User: The target is an ABM domain-containing protein from Gammaproteobacteria, possibly a single domain of it. The binder is a 119-residue nanobody.

Target sequence: MSNKAVTHIGTLYAKPEHVDNLIQSFEGLKQAAGYISHECFRDLEDSNKLTLVEQWESKRDHENFVNAFSEEVMEQWLGMLSQEGEDSYYEKL

Starting nanobody: EVQLVESGGGLVQPGGSLRLSCAASGFRIILRGMSWVRQAPGKGLEWVSYISAGFDRTNYADSVKGRFTISRDNSKNTLYLQMNSLRAEDTASYYCARSISFSSDFDVWGQGTLVTVSS

With each chain numbered sequentially, not by an antibody scheme, where is the site?

Expert: It spans a helical stretch of the target from K59 to L78, the loop from L81 to G85, and neighbouring strands. The binder's CDR1 lies against target E71 and E75, CDR2 meets the loop, and CDR3 reaches between helix and strands. All the complexes here are computer models, and the binding outcomes are predictions drawn from them.

User: What's the verdict on F55N in CDR2?

Expert: Unfavourable, with much weaker predicted binding. The binder's F55 rests on target L81, S82, Q83 and E84, whereas the asparagine mutant has no reliable pose. A small amide probably cannot supply the ring's nonpolar cover for this loop.

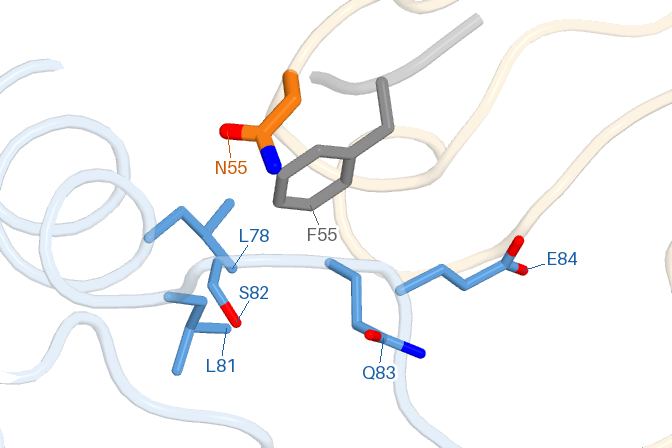
F55N beside target L78 and L81 to E84, with the old side chain gray, the new one orange and target residues blue. The close-ups each come from a single predicted structure, whose polar contacts are dashed; the text counts only contacts that most of the models share.

User: If F55Y/F102I were made, would binding suffer?

Expert: Yes, predicted binding would suffer badly, and the model finds no convincing placement. Tyrosine adds a hydroxyl to the ring on the target loop, while isoleucine removes the CDR3 ring that touches target L12 and W77. Either could spoil a close nonpolar fit.

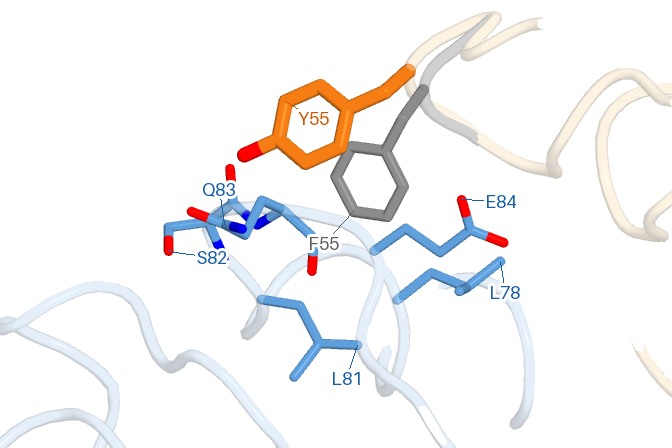
F55Y, laid onto the earlier pose, near target L78 and L81 to E84.

User: Weaker or stronger: the binder with S101Y in CDR3?

Expert: Stronger, by prediction, so it becomes the current lead. Serine only grazes target V66 and D87. Tyrosine lies against V66, N67 and M74, with a backbone hydrogen bond to N67. Binder F102 also gains target H62. The added packing apparently outweighs the contacts lost between binder R32, I100 and D105 and target N67, E63 and K59, respectively.

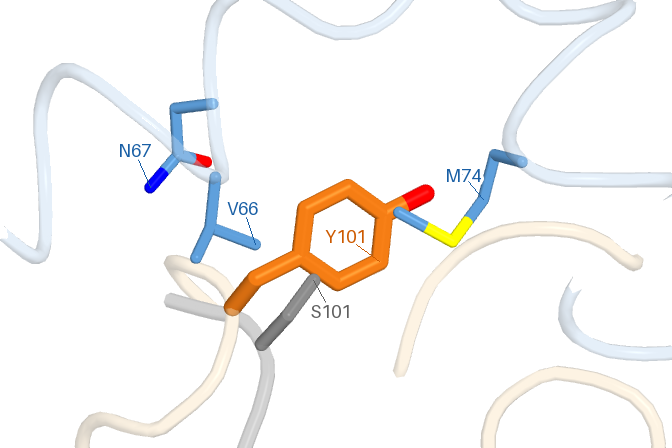
S101Y with target V66, N67 and M74.

User: Does R57D/F106Y compromise recognition of the target?

Expert: No, predicted recognition is about the same, and the current lead stays. Binder R57 in CDR2 now only brushes target E84, and aspartate puts a like charge near it at no evident net cost. Neither ring at CDR3 position 106 makes steady contact, so both positions look peripheral.

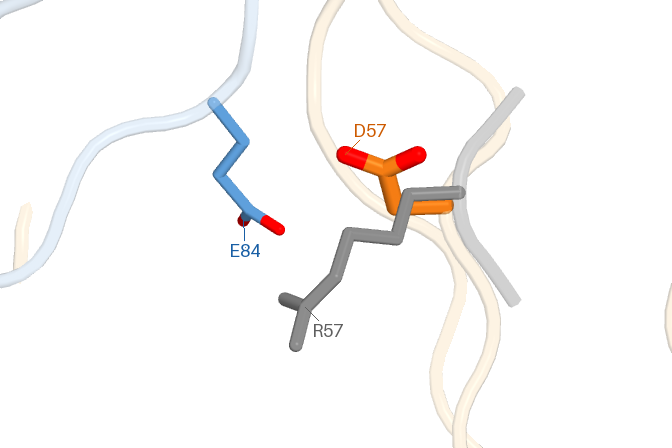
R57D beside target E84.

User: Classify the effect of R32G/I100V on binding as increased, decreased, or unchanged.

Expert: Decreased, and sharply, in the prediction. Binder R32 in CDR1 and I100 in CDR3 make only glancing contact with target N67, yet the mutant has no dependable pose. Those contacts don't explain the loss. Glycine's flexibility or the smaller side chains may leave the loops less supported.

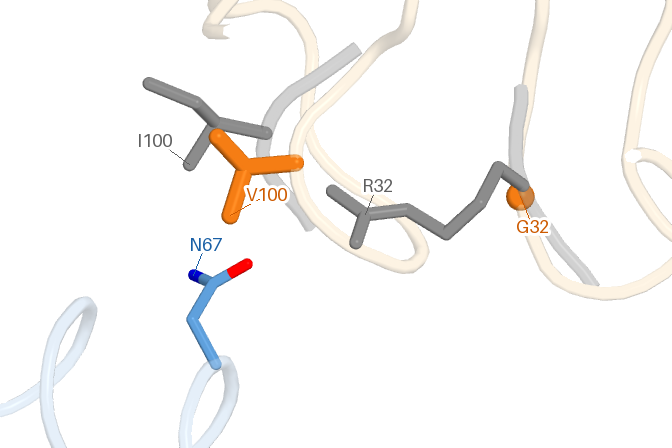
R32G/I100V, laid onto the earlier pose, near target N67.

User: If Y101L/D105Y in CDR3 were the only difference from the current lead, would binding remain the same?

Expert: No, it is predicted to increase, and this mutant takes over as the current lead. The pose shifts: binder position 101 trades target V66, N67 and M74 for W77 and D87, and Y105 settles against S88 and Y89, where aspartate had no steady partner. Binder R32 regains its hydrogen bond to target N67, R28 forms a salt bridge with E71, and Y50 packs against E84, though F102 loses some packing. Nonpolar surface plausibly suits the target's aromatic W77 and Y89, but neither replacement can claim the gain alone.

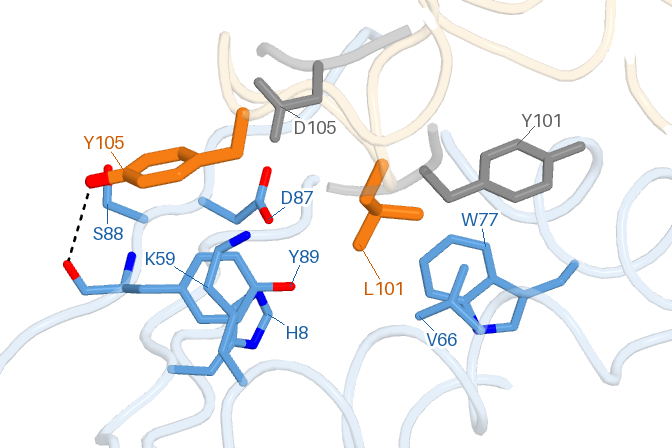
Y101L/D105Y among target H8, K59, V66, W77, D87, S88 and Y89.

User: What's the verdict on R32W?

Expert: Unfavourable: predicted binding is far weaker. The binder's arginine hydrogen-bonds to target N67, and with tryptophan no trustworthy pose emerges. A rigid, bulky ring is probably a poor substitute for a flexible, charged side chain here.

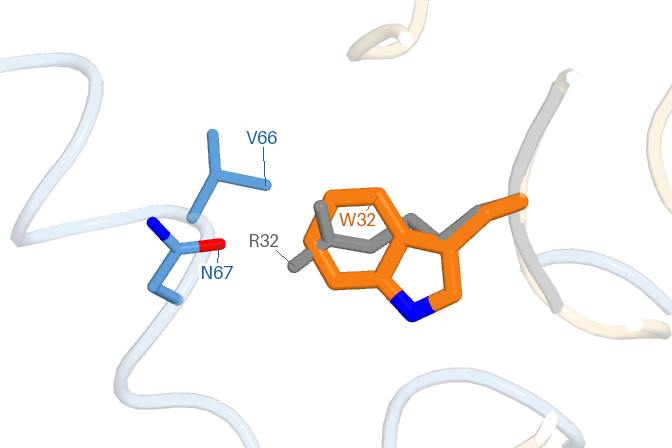
R32W, laid onto the earlier pose, near target V66 and N67.

User: If G54V/F55N were made in CDR2, would binding suffer?

Expert: No, modelled binding would actually improve, and both replacements enter the current lead. Glycine has no steady contact, but valine covers target L81, Q83 and E84, the residues F55 was covering. N55 hydrogen-bonds to the backbone of target S82. Binder S52 and S103 gain hydrogen bonds to target E84, while R28 loses its E71 salt bridge and F102 leaves W77.

F55N alone fares badly in the starting design, so valine plausibly takes over the nonpolar role and frees position 55 to be polar. CDR3 has also changed since then, which leaves that explanation uncertain.

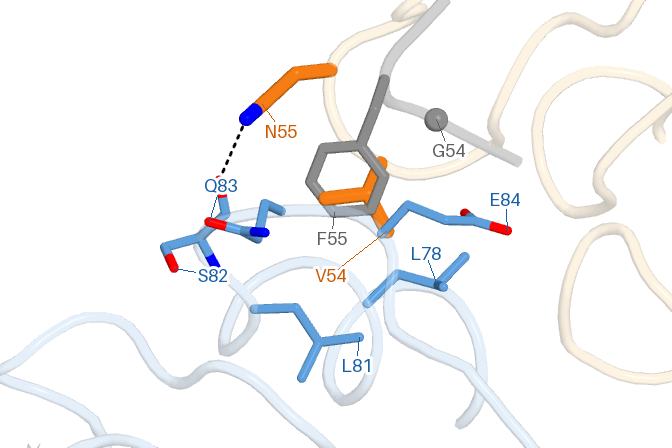
G54V/F55N against target L78 and L81 to E84.

User: Weaker or stronger: the binder with S104K in CDR3?

Expert: Stronger in the prediction, making it the current lead. Serine scarcely reaches target D87, whereas the longer lysine hydrogen-bonds to S88. Its positive charge may also suit this acidic region, although no salt bridge appears.

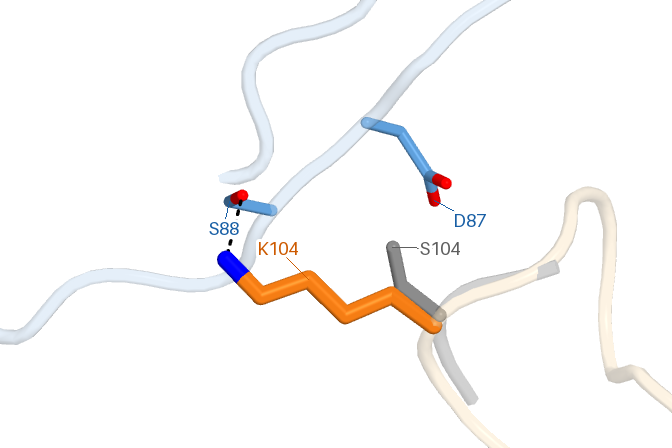
S104K with target D87 and S88.

User: Does L31V/Y105F compromise recognition of the target?

Expert: Yes, predicted recognition is severely compromised. Valine in CDR1 still touches target E71 and E75, and phenylalanine still lies on S88 and Y89, but the tyrosine's hydrogen bond to the Y89 backbone is gone. Binder A53 and K104 also lose target L78 and S88, respectively, while F102 regains W77. This pair alone cannot show which replacement does the damage.

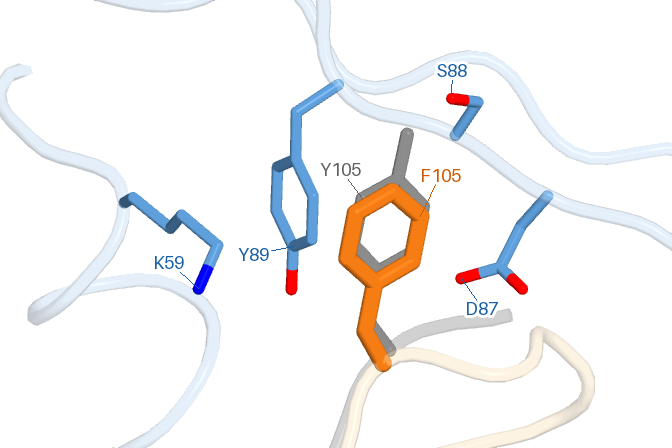
Y105F with target K59, D87, S88 and Y89.

User: Is binding increased, decreased, or unchanged with I100M/K104Q?

Expert: Greatly decreased, according to the model, which cannot place this mutant with confidence. Binder I100 packs against target E63, and K104 bonds to S88. Methionine is more flexible than isoleucine, and glutamine is shorter than lysine and uncharged, so either might loosen CDR3's hold.

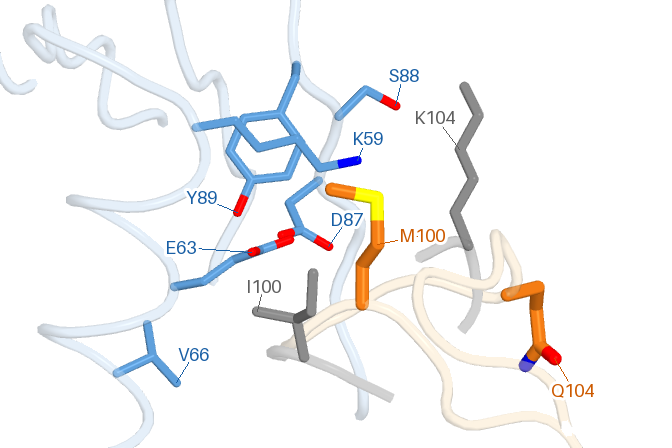
I100M/K104Q near target K59, E63, V66 and D87 to Y89.

User: If R32L/N55D were the only difference from the current lead, would binding remain the same?

Expert: No, it is expected to fall steeply, with no credible pose. Leucine cannot make binder R32's hydrogen bond to target N67. Binder N55 by now only skims target S82 and Q83, but aspartate brings negative charge toward a loop containing E84. Both are plausible liabilities.

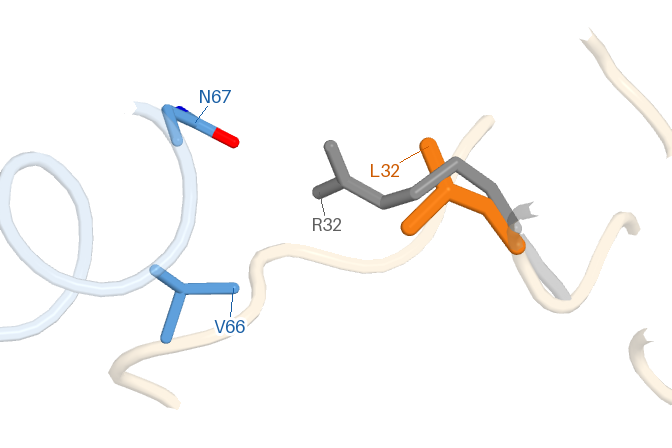
R32L, laid onto the earlier pose, near target V66 and N67.

User: What's the verdict on R32F?

Expert: Unfavourable, with far weaker computed binding and no settled pose. Phenylalanine offers target N67 no side-chain hydrogen bond. Every mutant so far that replaces binder R32 fares badly, even when the arginine barely contacts N67, so its charge or its support of the binder's loops may matter too.

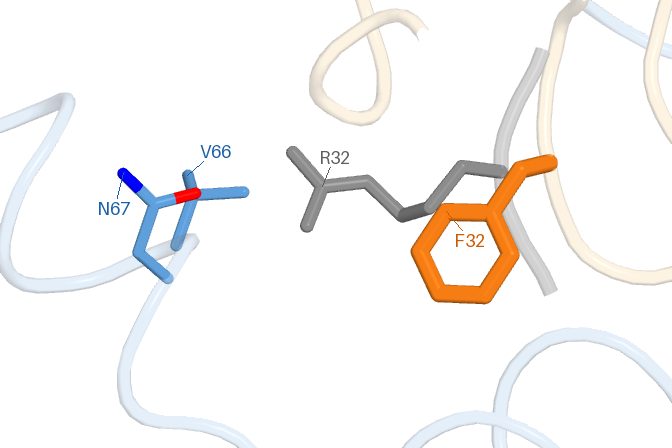
R32F beside target V66 and N67.

User: If I30S were made in CDR1, would binding suffer?

Expert: No, it is predicted to hold roughly steady, and the current lead keeps its isoleucine. Neither side chain has lasting contact with the target, which probably explains the tolerance.

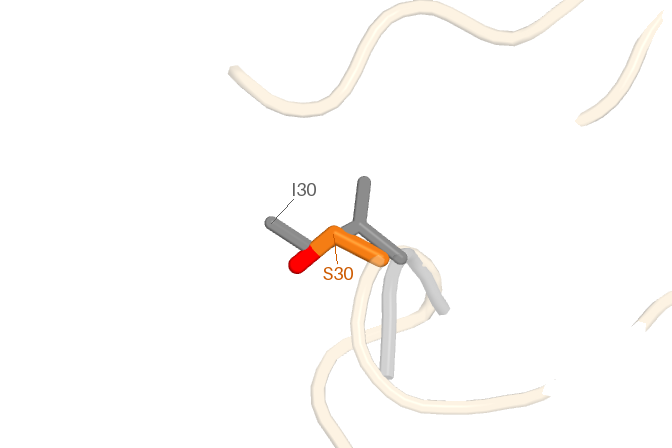
I30S, with no target residue close enough to draw.

User: Weaker or stronger: the binder with K104V?

Expert: Much weaker, the prediction says. Valine cannot reproduce the lysine's hydrogen bond to target S88, and the pose becomes uncertain. An earlier lead manages with serine here, so that bond is unlikely to be the whole story. A branched, nonpolar side chain may also suit this polar spot or the loop's shape poorly.

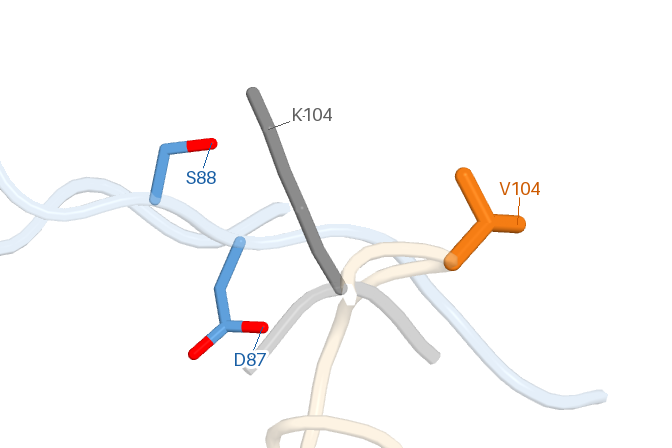
K104V near target D87 and S88.

User: Does Y105P compromise recognition of the target?

Expert: Yes, modelled recognition is plainly worse. Proline touches target D87 and Y89 but gives up the tyrosine's packing on S88 and its hydrogen bond to the Y89 backbone. Binder K104 loses S88 too. New contacts from binder L101 to target V66 and from the F102 backbone to D87 apparently don't compensate.

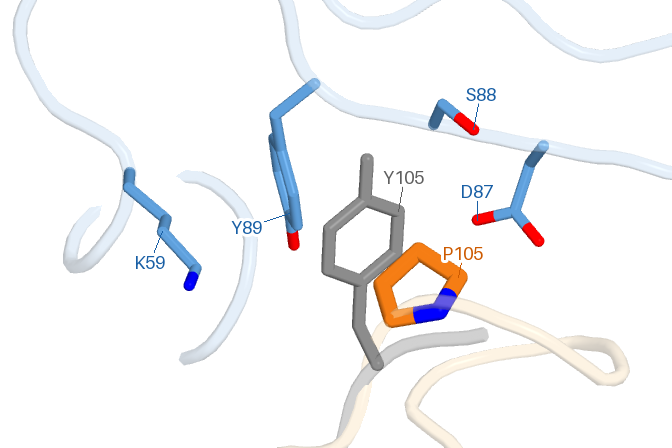
Y105P with target K59, D87, S88 and Y89.

User: Classify the effect of L31V by itself as increased, decreased, or unchanged binding.

Expert: Decreased, by a large predicted margin. Valine keeps leucine's contacts with target E71 and E75, yet binder A53 again loses target L78. Leucine's extra reach may help seat the neighbouring CDR2 against the helix. This replacement could account for the L31V/Y105F result, so the value of the tyrosine's hydroxyl remains open.

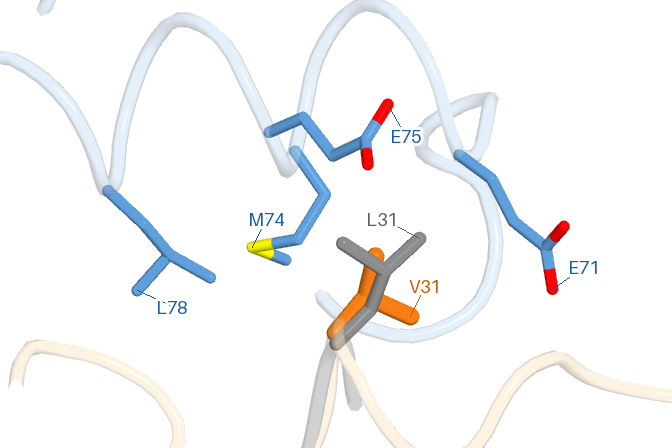
L31V with target E71, M74, E75 and L78.

User: If I100K were the only difference from the current lead, would binding remain the same?

Expert: No, predicted binding would drop heavily. Lysine turns the isoleucine's packing on target E63 into a salt bridge, but the pose shifts. Binder R32, S52 and A53 lose target N67, E84 and L78, respectively, while L101 and F102 pick up V66 and W77. The new charge pair seems to come at the expense of the fit of CDR1 and CDR2.

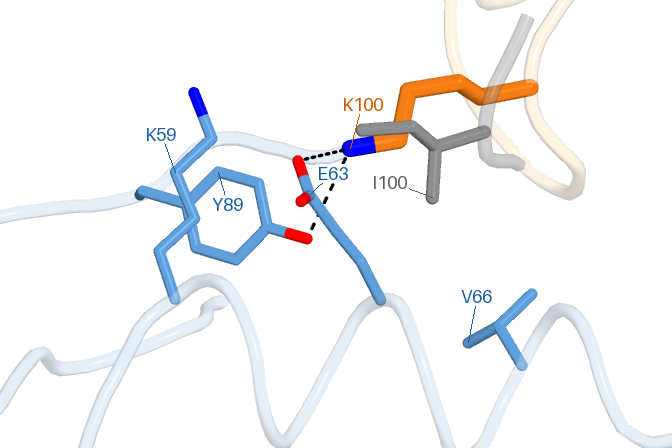
I100K among target K59, E63, V66 and Y89.

User: Which design is best overall?

Expert: The one carrying G54V/F55N/S101L/S104K/D105Y relative to the start. Its predicted binding is far better, and its interface is modelled with confidence.

Final nanobody: EVQLVESGGGLVQPGGSLRLSCAASGFRIILRGMSWVRQAPGKGLEWVSYISAVNDRTNYADSVKGRFTISRDNSKNTLYLQMNSLRAEDTASYYCARSILFSKYFDVWGQGTLVTVSS

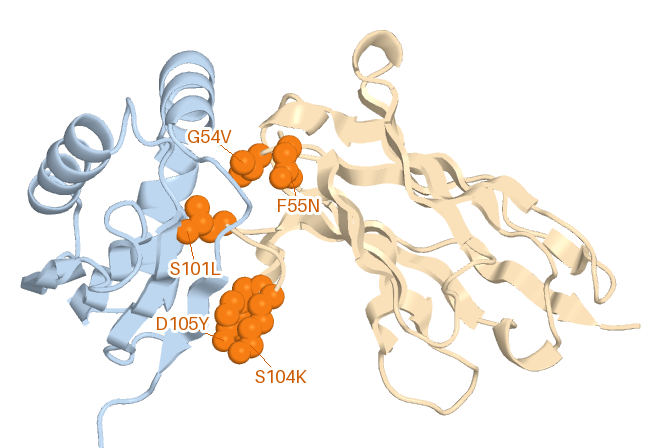
The whole final complex, with the target pale blue, the binder pale orange and side chains that differ from the start as orange spheres.

User: What does this target want from a binder?

Expert: Along the helical stretch, the predictions favor leucine at binder position 31 against target E71 and E75, arginine at 32 reaching N67, and isoleucine at 100 against E63. Binder R28 adds a salt bridge to E75, and R98 and D107 also bond to N67, though these residues are untested.

On the target loop, they favor nonpolar cover, supplied by binder V54 with N55 beside it, and hydrogen bonds to target E84 from binder Y50, S52 and the S103 backbone. In CDR3, they favor nonpolar L101 on target W77, aromatic F102 against L12 and the loop's end, a long, positive K104 reaching S88, and tyrosine at 105 on S88 and Y89. Binder positions 30, 57 and 106 appear more forgiving.

The predictions argue against replacing binder R32 with a nonpolar or aromatic residue, shortening L31, putting valine at 104 or proline at 105, and leaving the target loop without nonpolar cover. They also disfavor lysine at 100, whose salt bridge comes with lost contacts elsewhere.